A leucine on a short loop between two strands marked the middle of the binding site on this PilZ domain-containing protein from Rhizobiaceae. Around it lay charged strand residues and the protein's C-terminal tail, and facing it was a 122-residue nanobody. Every structure and binding change described here was computed, and none was measured.

The target sequence: MEQPDRRRQPRLRALKAGRAILPGGHSTFDCMIRNLSPLGAKVSFESTADIPPQFRLRLEDGTTHDCAVKWRSPREIGVEFLDALAS

The starting nanobody: QVQLVESGGGSVQPGESLRLSCQASGRSISMFLMAWYRQAPGKQRELVARITRHGYTSYGDSAWGRFTISRDNTRNTVYLQMTSLNVEDTAVYYCNGYTAKDLDFGEVDEYWGRGTQVTVSS

Modelled complex:
Amino acid sequence: MEQPDRRRQPRLRALKAGRAILPGGHSTFDCMIRNLSPLGAKVSFESTADIPPQFRLRLEDGTTHDCAVKWRSPREIGVEFLDALAS
Amino acid sequence: QVQLVESGGGSVQPGESLRLSCQASGRSISMFLMAWYRQAPGKQRELVARITRHGYTSYGDSAWGRFTISRDNTRNTVYLQMTSLNVEDTAVYYCNGYTAKDLDFGEVDEYWGRGTQVTVSS
């Protein structure tokens, strides 16, 4: 349960579960989406060592994005979305 | 700061064409996701077209096949070429842009123009 406080209102952003789907579709990794925008996302993993430079990100609502890794730390990856999704 | 200013709107008859322009100032749009939206009276604002910084495009259902978005980063300008216009295209058209606040593409600054009116009437 997320703890309410007054900083939550202007920065309310629920962490969203996601899944990284690697090329070929045989390997997946669970992740948490920290920031999400039309341009891309910051994504947390238990480990980023096995995440390739490009992968597909699936969100809880079934939405998918083709992602290019722009930076990497041991537990976080910043991605740019390569697709221009219409809504 | 980025300012987006639309131009090229006006009144036309069904079947005619218009080209809208969106001039950006303040920063280069070379790193921006750019879009056109429109809002007709009594309707919600809807996506017309988007173009990524790499040039990939997508279109809303109402625009597909008739409208073309393009960008000229050297002129800091985005265009919407509209053809085969009909009465349902009457709306205010807005230029929109997103850029990353830093290297974290999940956090963005968003910019809107004030719009240009397009009126299609017989």
């Amino acid at each position: 349960m997320e703890q309410p406080d007054r900083r939550r209102q202007p920065r309310l952003r629920a962490l969203k579960a996601g899944r990284a789907i690697l090329p070929g579709g045989h390997s997946t990794f669970d992740c948490m989406i920290r920031n999400l925008s039309p341009l891309g996302a910051k994504v947390s993993f238990e480990s980023t060592a096995d995440i390739p430079p490009q992968f597909r990100l699936r969100l809880e609502d079934g939405t998918t994005h083709d992602c290019a890794v722009k930076w990497r730390s041991p537990r976080e990856i910043g991605v740019e979305f390569l697709d221009a999704l219409a809504s | 700061q980025v300012q987006l200013v639309e131009s090229g709107g006006g009144s036309v008859q069904p079947g005619e064409s218009l080209r809208l322009s969106c001039q950006a100032s303040g920063r280069s749009i070379s790193m921006f996701l750019m879009a056109w939206y429109r809002q007709a009276p009594g309707k919600q604002r809807e996506l017309v077209a988007r173009i990524t910084r790499h040039g990939y495009t997508s279109y809303g259902d109402s625009a597909w096949g008739r409208f073309t978005i393009s960008r000229d980063n050297t002129r800091n300008t985005v265009y919407l070429q509209m053809t085969s216009l009909n009465v349902e295209d009457t709306a205010v058209y807005y230029c929109n842009g997103y850029t990353a606040k830093d290297l974290d593409f999940g956090e963005v600054d968003e910019y809107w123009g004030r719009g240009t009116q397009v009126t299609v009437s017989s």

Numbering runs sequentially along each chain, not by an antibody scheme. At the start, the binder's L33, Y98, F105 and V108 surrounded that leucine, target L39, while CDR2 reached target E80 and the tail. Each mutant was built on the running best and compared with it.

## Mutant 1: T99M

Introducing T99M into the binder left its predicted affinity about the same. The CDR3 threonine had only grazed target L39, so perhaps there was little to lose. The mutant's placement was uncertain, and the starting design stayed.

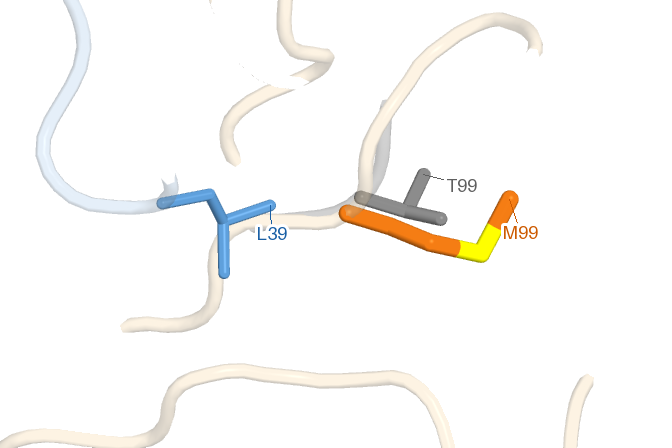
T99M beside target L39, with the old side chain in gray, the new one in orange and the target in blue. Each close-up shows one of several predicted models, with close polar atoms joined by dashes; the discussion ignores those that don't recur across predictions.

## Mutant 2: L33V and Y56F

Together, L33V and Y56F were a setback for predicted binding. In CDR1, L33 had rested against target P38 and L39, while Y56 in CDR2 had brushed target L82 and A84. Valine may have been too short, but no reliable complex emerged and neither mutation was tested alone.

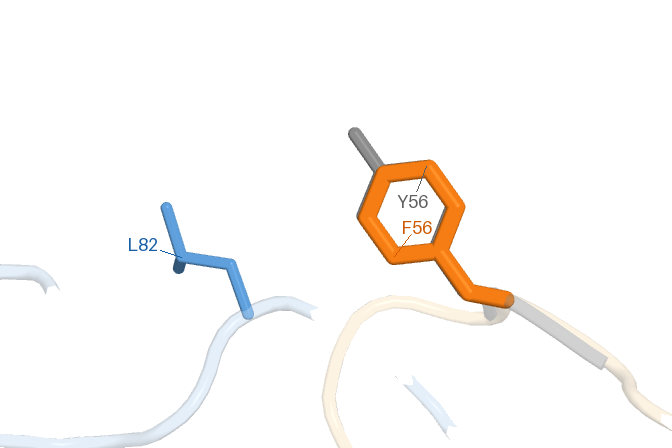
Y56F near target L82, overlaid on the earlier pose.

## Mutant 3: H54R

The H54R variant was predicted to bind less avidly than the running best. This CDR2 histidine had hydrogen-bonded to target E80. Arginine offered a complementary charge, but its longer side chain may not have fitted, and the mutant could not be placed reliably.

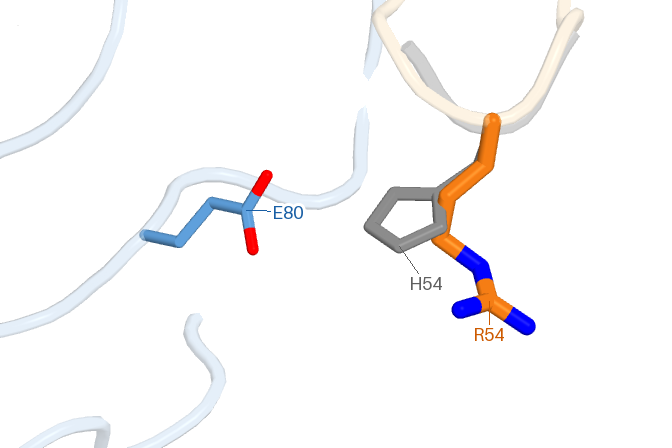
H54R near target E80, overlaid on the earlier pose.

## Mutant 4: R50K, L103I and F105I

With R50K, L103I and F105I introduced, the computed verdict was impairment. R50 in CDR2 had hydrogen-bonded to the backbone of target L85, and the backbone of L103 in CDR3 to target W71. Binder F105 had nestled among target L39, G40, K70 and E80. Losing its ring was a plausible cause, though the mutations were confounded and the new pose uncertain.

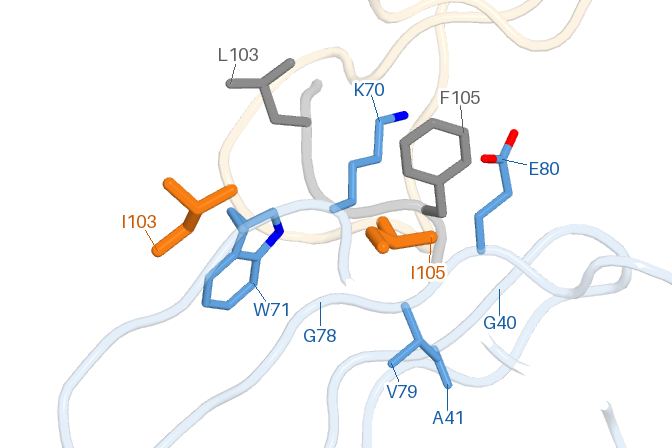
F105I and L103I with target G40, K70, W71 and E80.

## Mutant 5: E107R

Once E107R was introduced, the nanobody became a tighter binder in the prediction, and the mutation was kept. This CDR3 position gave up a salt bridge to target R13 and retained its contact with target N35. The contacts did not explain the gain.

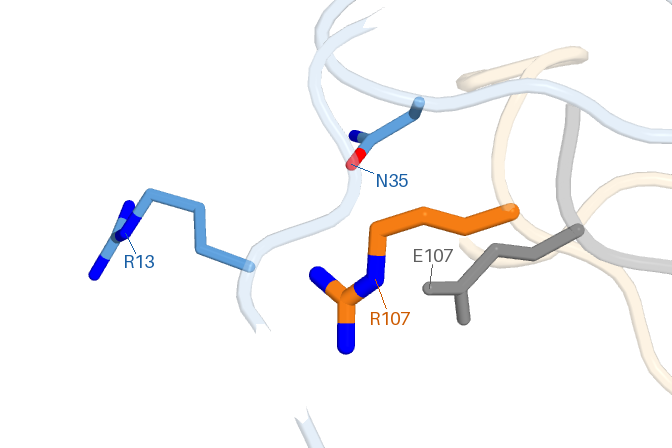
E107R with target R13 and N35.

## Mutant 6: G106A

G106A improved the modelled affinity and was carried forward. The CDR3 glycine had skimmed the target, whereas alanine settled against target N35, A41 and K42. Its methyl group probably filled a small gap and may have stiffened the loop, although binder F105 and R107 eased away from target G40 and N35, respectively.

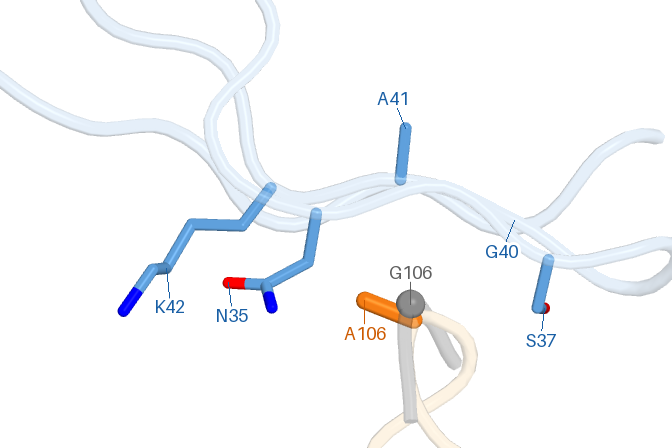
G106A with target N35, A41 and K42.

## Mutant 7: S58F, Y98I and F105I

Introducing S58F, Y98I and F105I sharply decreased predicted affinity and left no dependable pose. S58 in CDR2 had hydrogen-bonded to the backbone of target A84, and both CDR3 rings had leaned on target L39. Removing the hydroxyl and both rings probably weakened two parts of the interface at once.

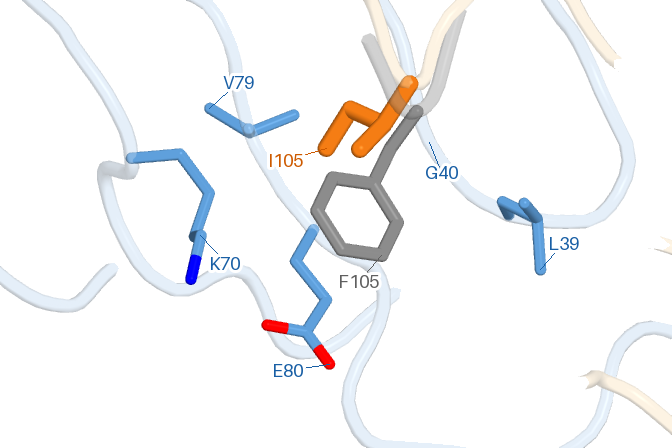
F105I with target L39, G40, K70 and E80.

## Mutant 8: T52N and V108A

T52N and V108A were an improvement for predicted binding, and both were kept. In CDR2, threonine had simply lain against target A84, while asparagine hydrogen-bonded to the backbone of target L82 and D83. In CDR3, A108 held on to target L39 but lost S37. Binder R50 and H54 also gained packing against target A86 and E80, respectively. An amide suits exposed backbone, though its contribution was not isolated.

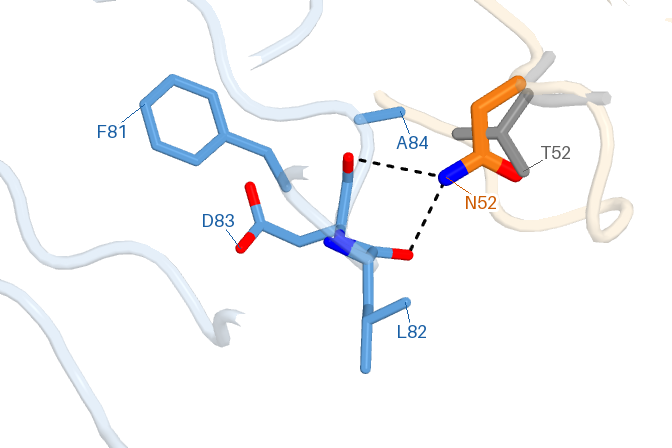
T52N with target L82, D83 and A84.

## Mutant 9: R50T, R107Q and D109E

The variant with R50T, R107Q and D109E was expected to bind less avidly than the running best. Binder position 50 still met target A86, 107 still grazed target N35 and S37, and 109 in CDR3 still had no lasting contact. The cost may have arisen elsewhere, as binder N52 lost its bond to target D83 and S58 its packing against target A84.

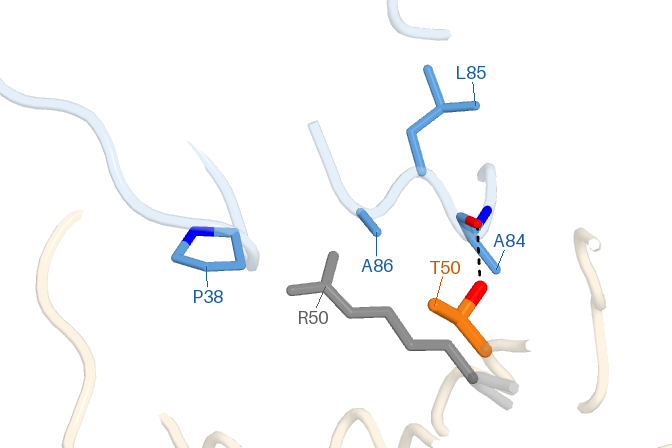
R50T with target P38, A84, L85 and A86.

## Mutant 10: D109E

With D109E alone, the computed verdict was severe impairment, and the binder's placement became uncertain. The aspartate had made no steady contact with the target, so the interface offered no explanation. It may have helped shape CDR3.

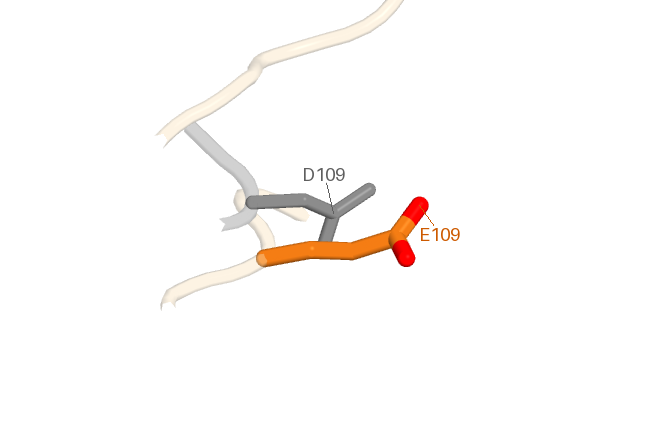
D109E, with no target residue close enough to draw.

## Mutant 11: N52Y, H54M and R107H

Once N52Y, H54M and R107H were introduced, the nanobody was predicted to be a far weaker binder, with no trustworthy pose. Binder R107 had been marginal, but N52 had hydrogen-bonded to the target's tail and H54 to target E80. Losing those polar partners was the likelier cause.

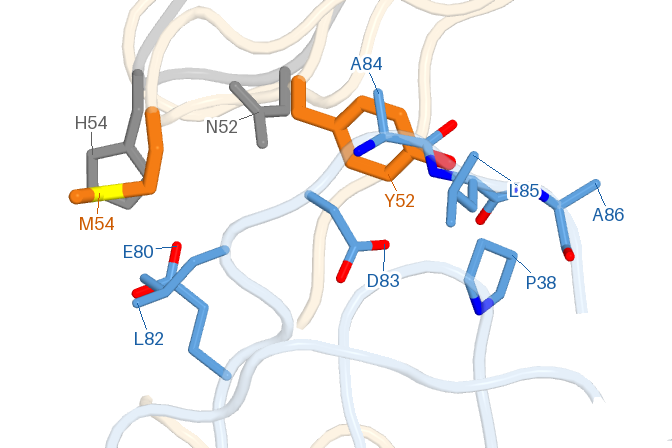
N52Y and H54M near target E80, L82 and D83, overlaid on the earlier pose.

## Mutant 12: T99S and A106T

T99S and A106T compromised the modelled affinity. Binder position 99 remained at the fringe of target L39, while T106 kept target A41 and K42 but lost N35. Elsewhere, binder S58 gained target L85 and R50 lost target A86. Branched threonine may have fitted the small space less well than alanine.

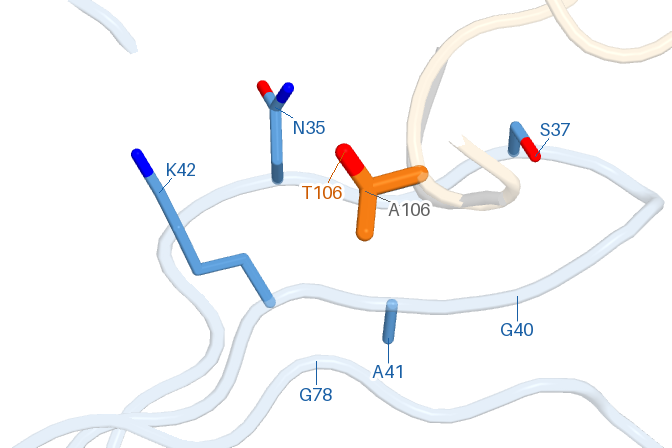
A106T with target N35, A41 and K42.

## Mutant 13: R50T, T99I and R107Q

Introducing R50T, T99I and R107Q increased predicted affinity, giving a new running best. Where arginine had met only target A86, T50 lay against both L85 and A86 and hydrogen-bonded to the latter's backbone. Binder I99 and Q107 made only glancing contacts. Binder L33 traded target P38 for A84 and L85, and framework L47 reached A86, although N52 and S58 lost hydrogen bonds to the tail.

Closer packing around the tail may explain the gain. R50T and R107Q had also appeared in mutant 9, so the accompanying mutation, T99I here and D109E there, mattered.

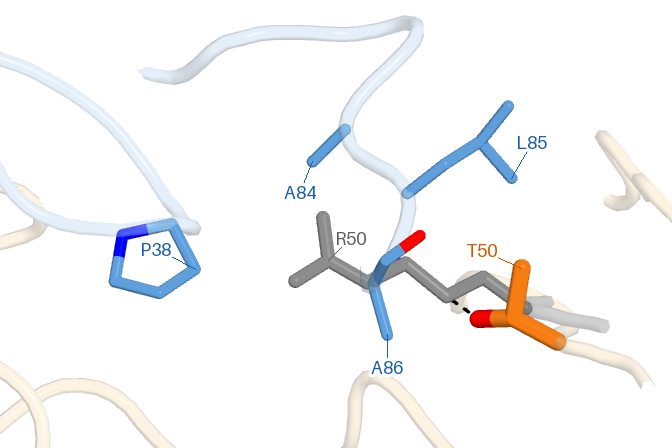
R50T with target P38 and tail residues A84, L85 and A86.

## Mutant 14: F105H

F105H was a major setback for predicted binding. Histidine kept the backbone bonds to target S37 and G40 and still met L39, K70 and E80. However, the pose shifted, and binder L33, L47 and T50 lost contacts with the tail. The smaller, more polar ring apparently seated the nanobody differently.

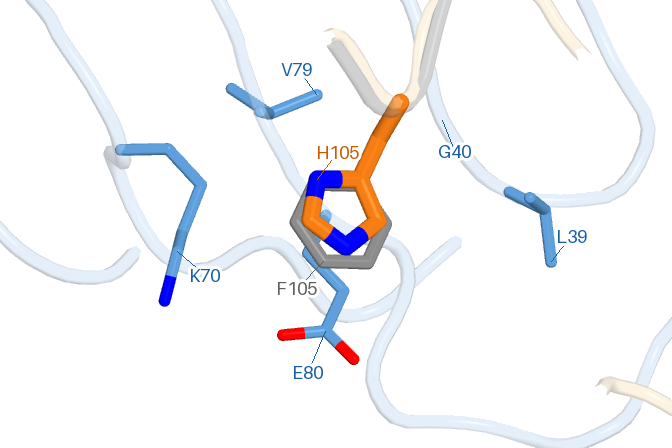
F105H with target L39, G40, K70 and E80.

## Mutant 15: H54I, T57F and S58Y

The variant with H54I, T57F and S58Y, all in CDR2, was predicted to bind far less avidly. I54 kept target L82 but lost E80, having no polar side chain to offer it. F57 only brushed the tail, and Y58 added target A84, while binder L33 and T50 lost target L85. Both the missing hydrogen bond and the rearranged tail contacts could have contributed.

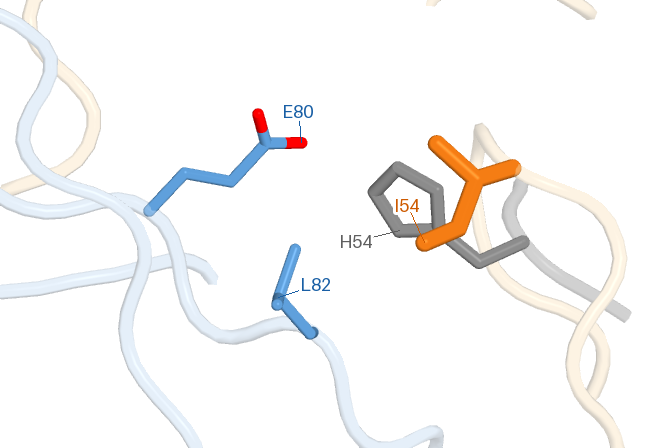
H54I with target E80 and L82.

## Mutant 16: R53K

With R53K introduced, the computed verdict was impairment. Lysine at this CDR2 position kept the salt bridge to target E80 and avoided arginine's close approach to the like-charged target K70. Binder S58 lost touch with target L85, but the contacts otherwise explained little.

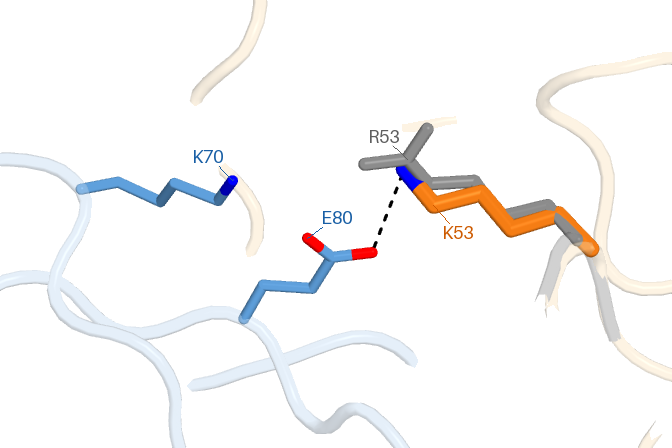
R53K with target K70 and E80.

## Mutant 17: S58W

Once S58W was introduced, the nanobody became a much weaker binder in the prediction. Tryptophan reached target A84 as well as L85, but binder L33 and T50 lost L85, and the T50 hydrogen bond moved from target A86 to A84. Despite new contacts for L33, the bulky ring seemed to spoil the tail's fit.

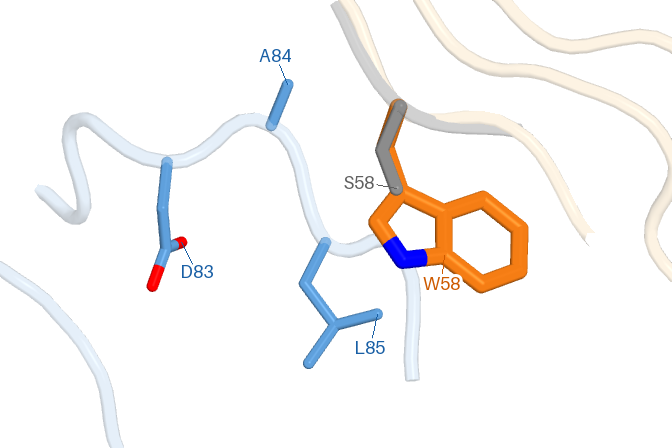
S58W with target D83, A84 and L85, the old binder overlaid on the new pose.

## What the predictions favored

Mutant 13 was the overall best, with far better predicted binding than the start. It differed from the starting nanobody by R50T, T52N, T99I, G106A, E107Q and V108A.

The final sequence: QVQLVESGGGSVQPGESLRLSCQASGRSISMFLMAWYRQAPGKQRELVATINRHGYTSYGDSAWGRFTISRDNTRNTVYLQMTSLNVEDTAVYYCNGYIAKDLDFAQADEYWGRGTQVTVSS

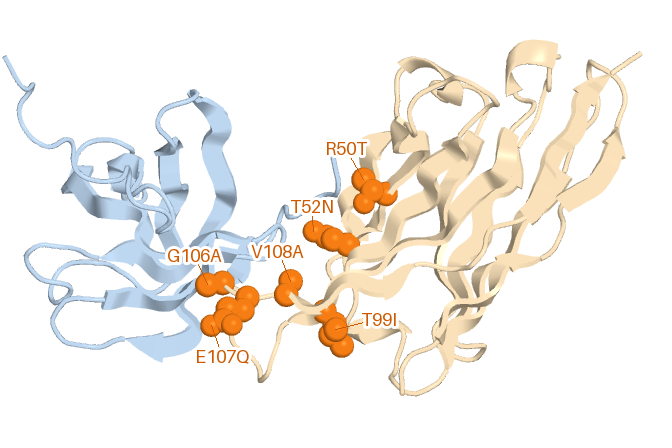
The final complex, with the target in pale blue, the binder in pale orange and side chains that differ from the start as orange spheres.

The predictions favored a hydrophobic collar around target L39, formed by binder L33, Y98, F105 and A108, with a small alanine at 106 against the neighboring strands. Target E80 was best served by arginine at binder position 53 and histidine at 54. The target's tail suited compact polar residues, with binder T50 and N52 bonding to its backbone and S58 beside target L85.

They disfavored replacing binder F105 or H54, putting an aromatic ring at 58 and enlarging 106 to threonine, although some of that evidence came from combined mutations. The original salt bridge at binder position 107 was dispensable. Conservative swaps offered no guarantee, since R53K lowered predicted binding and D109E lowered it greatly from a position with no steady target contact.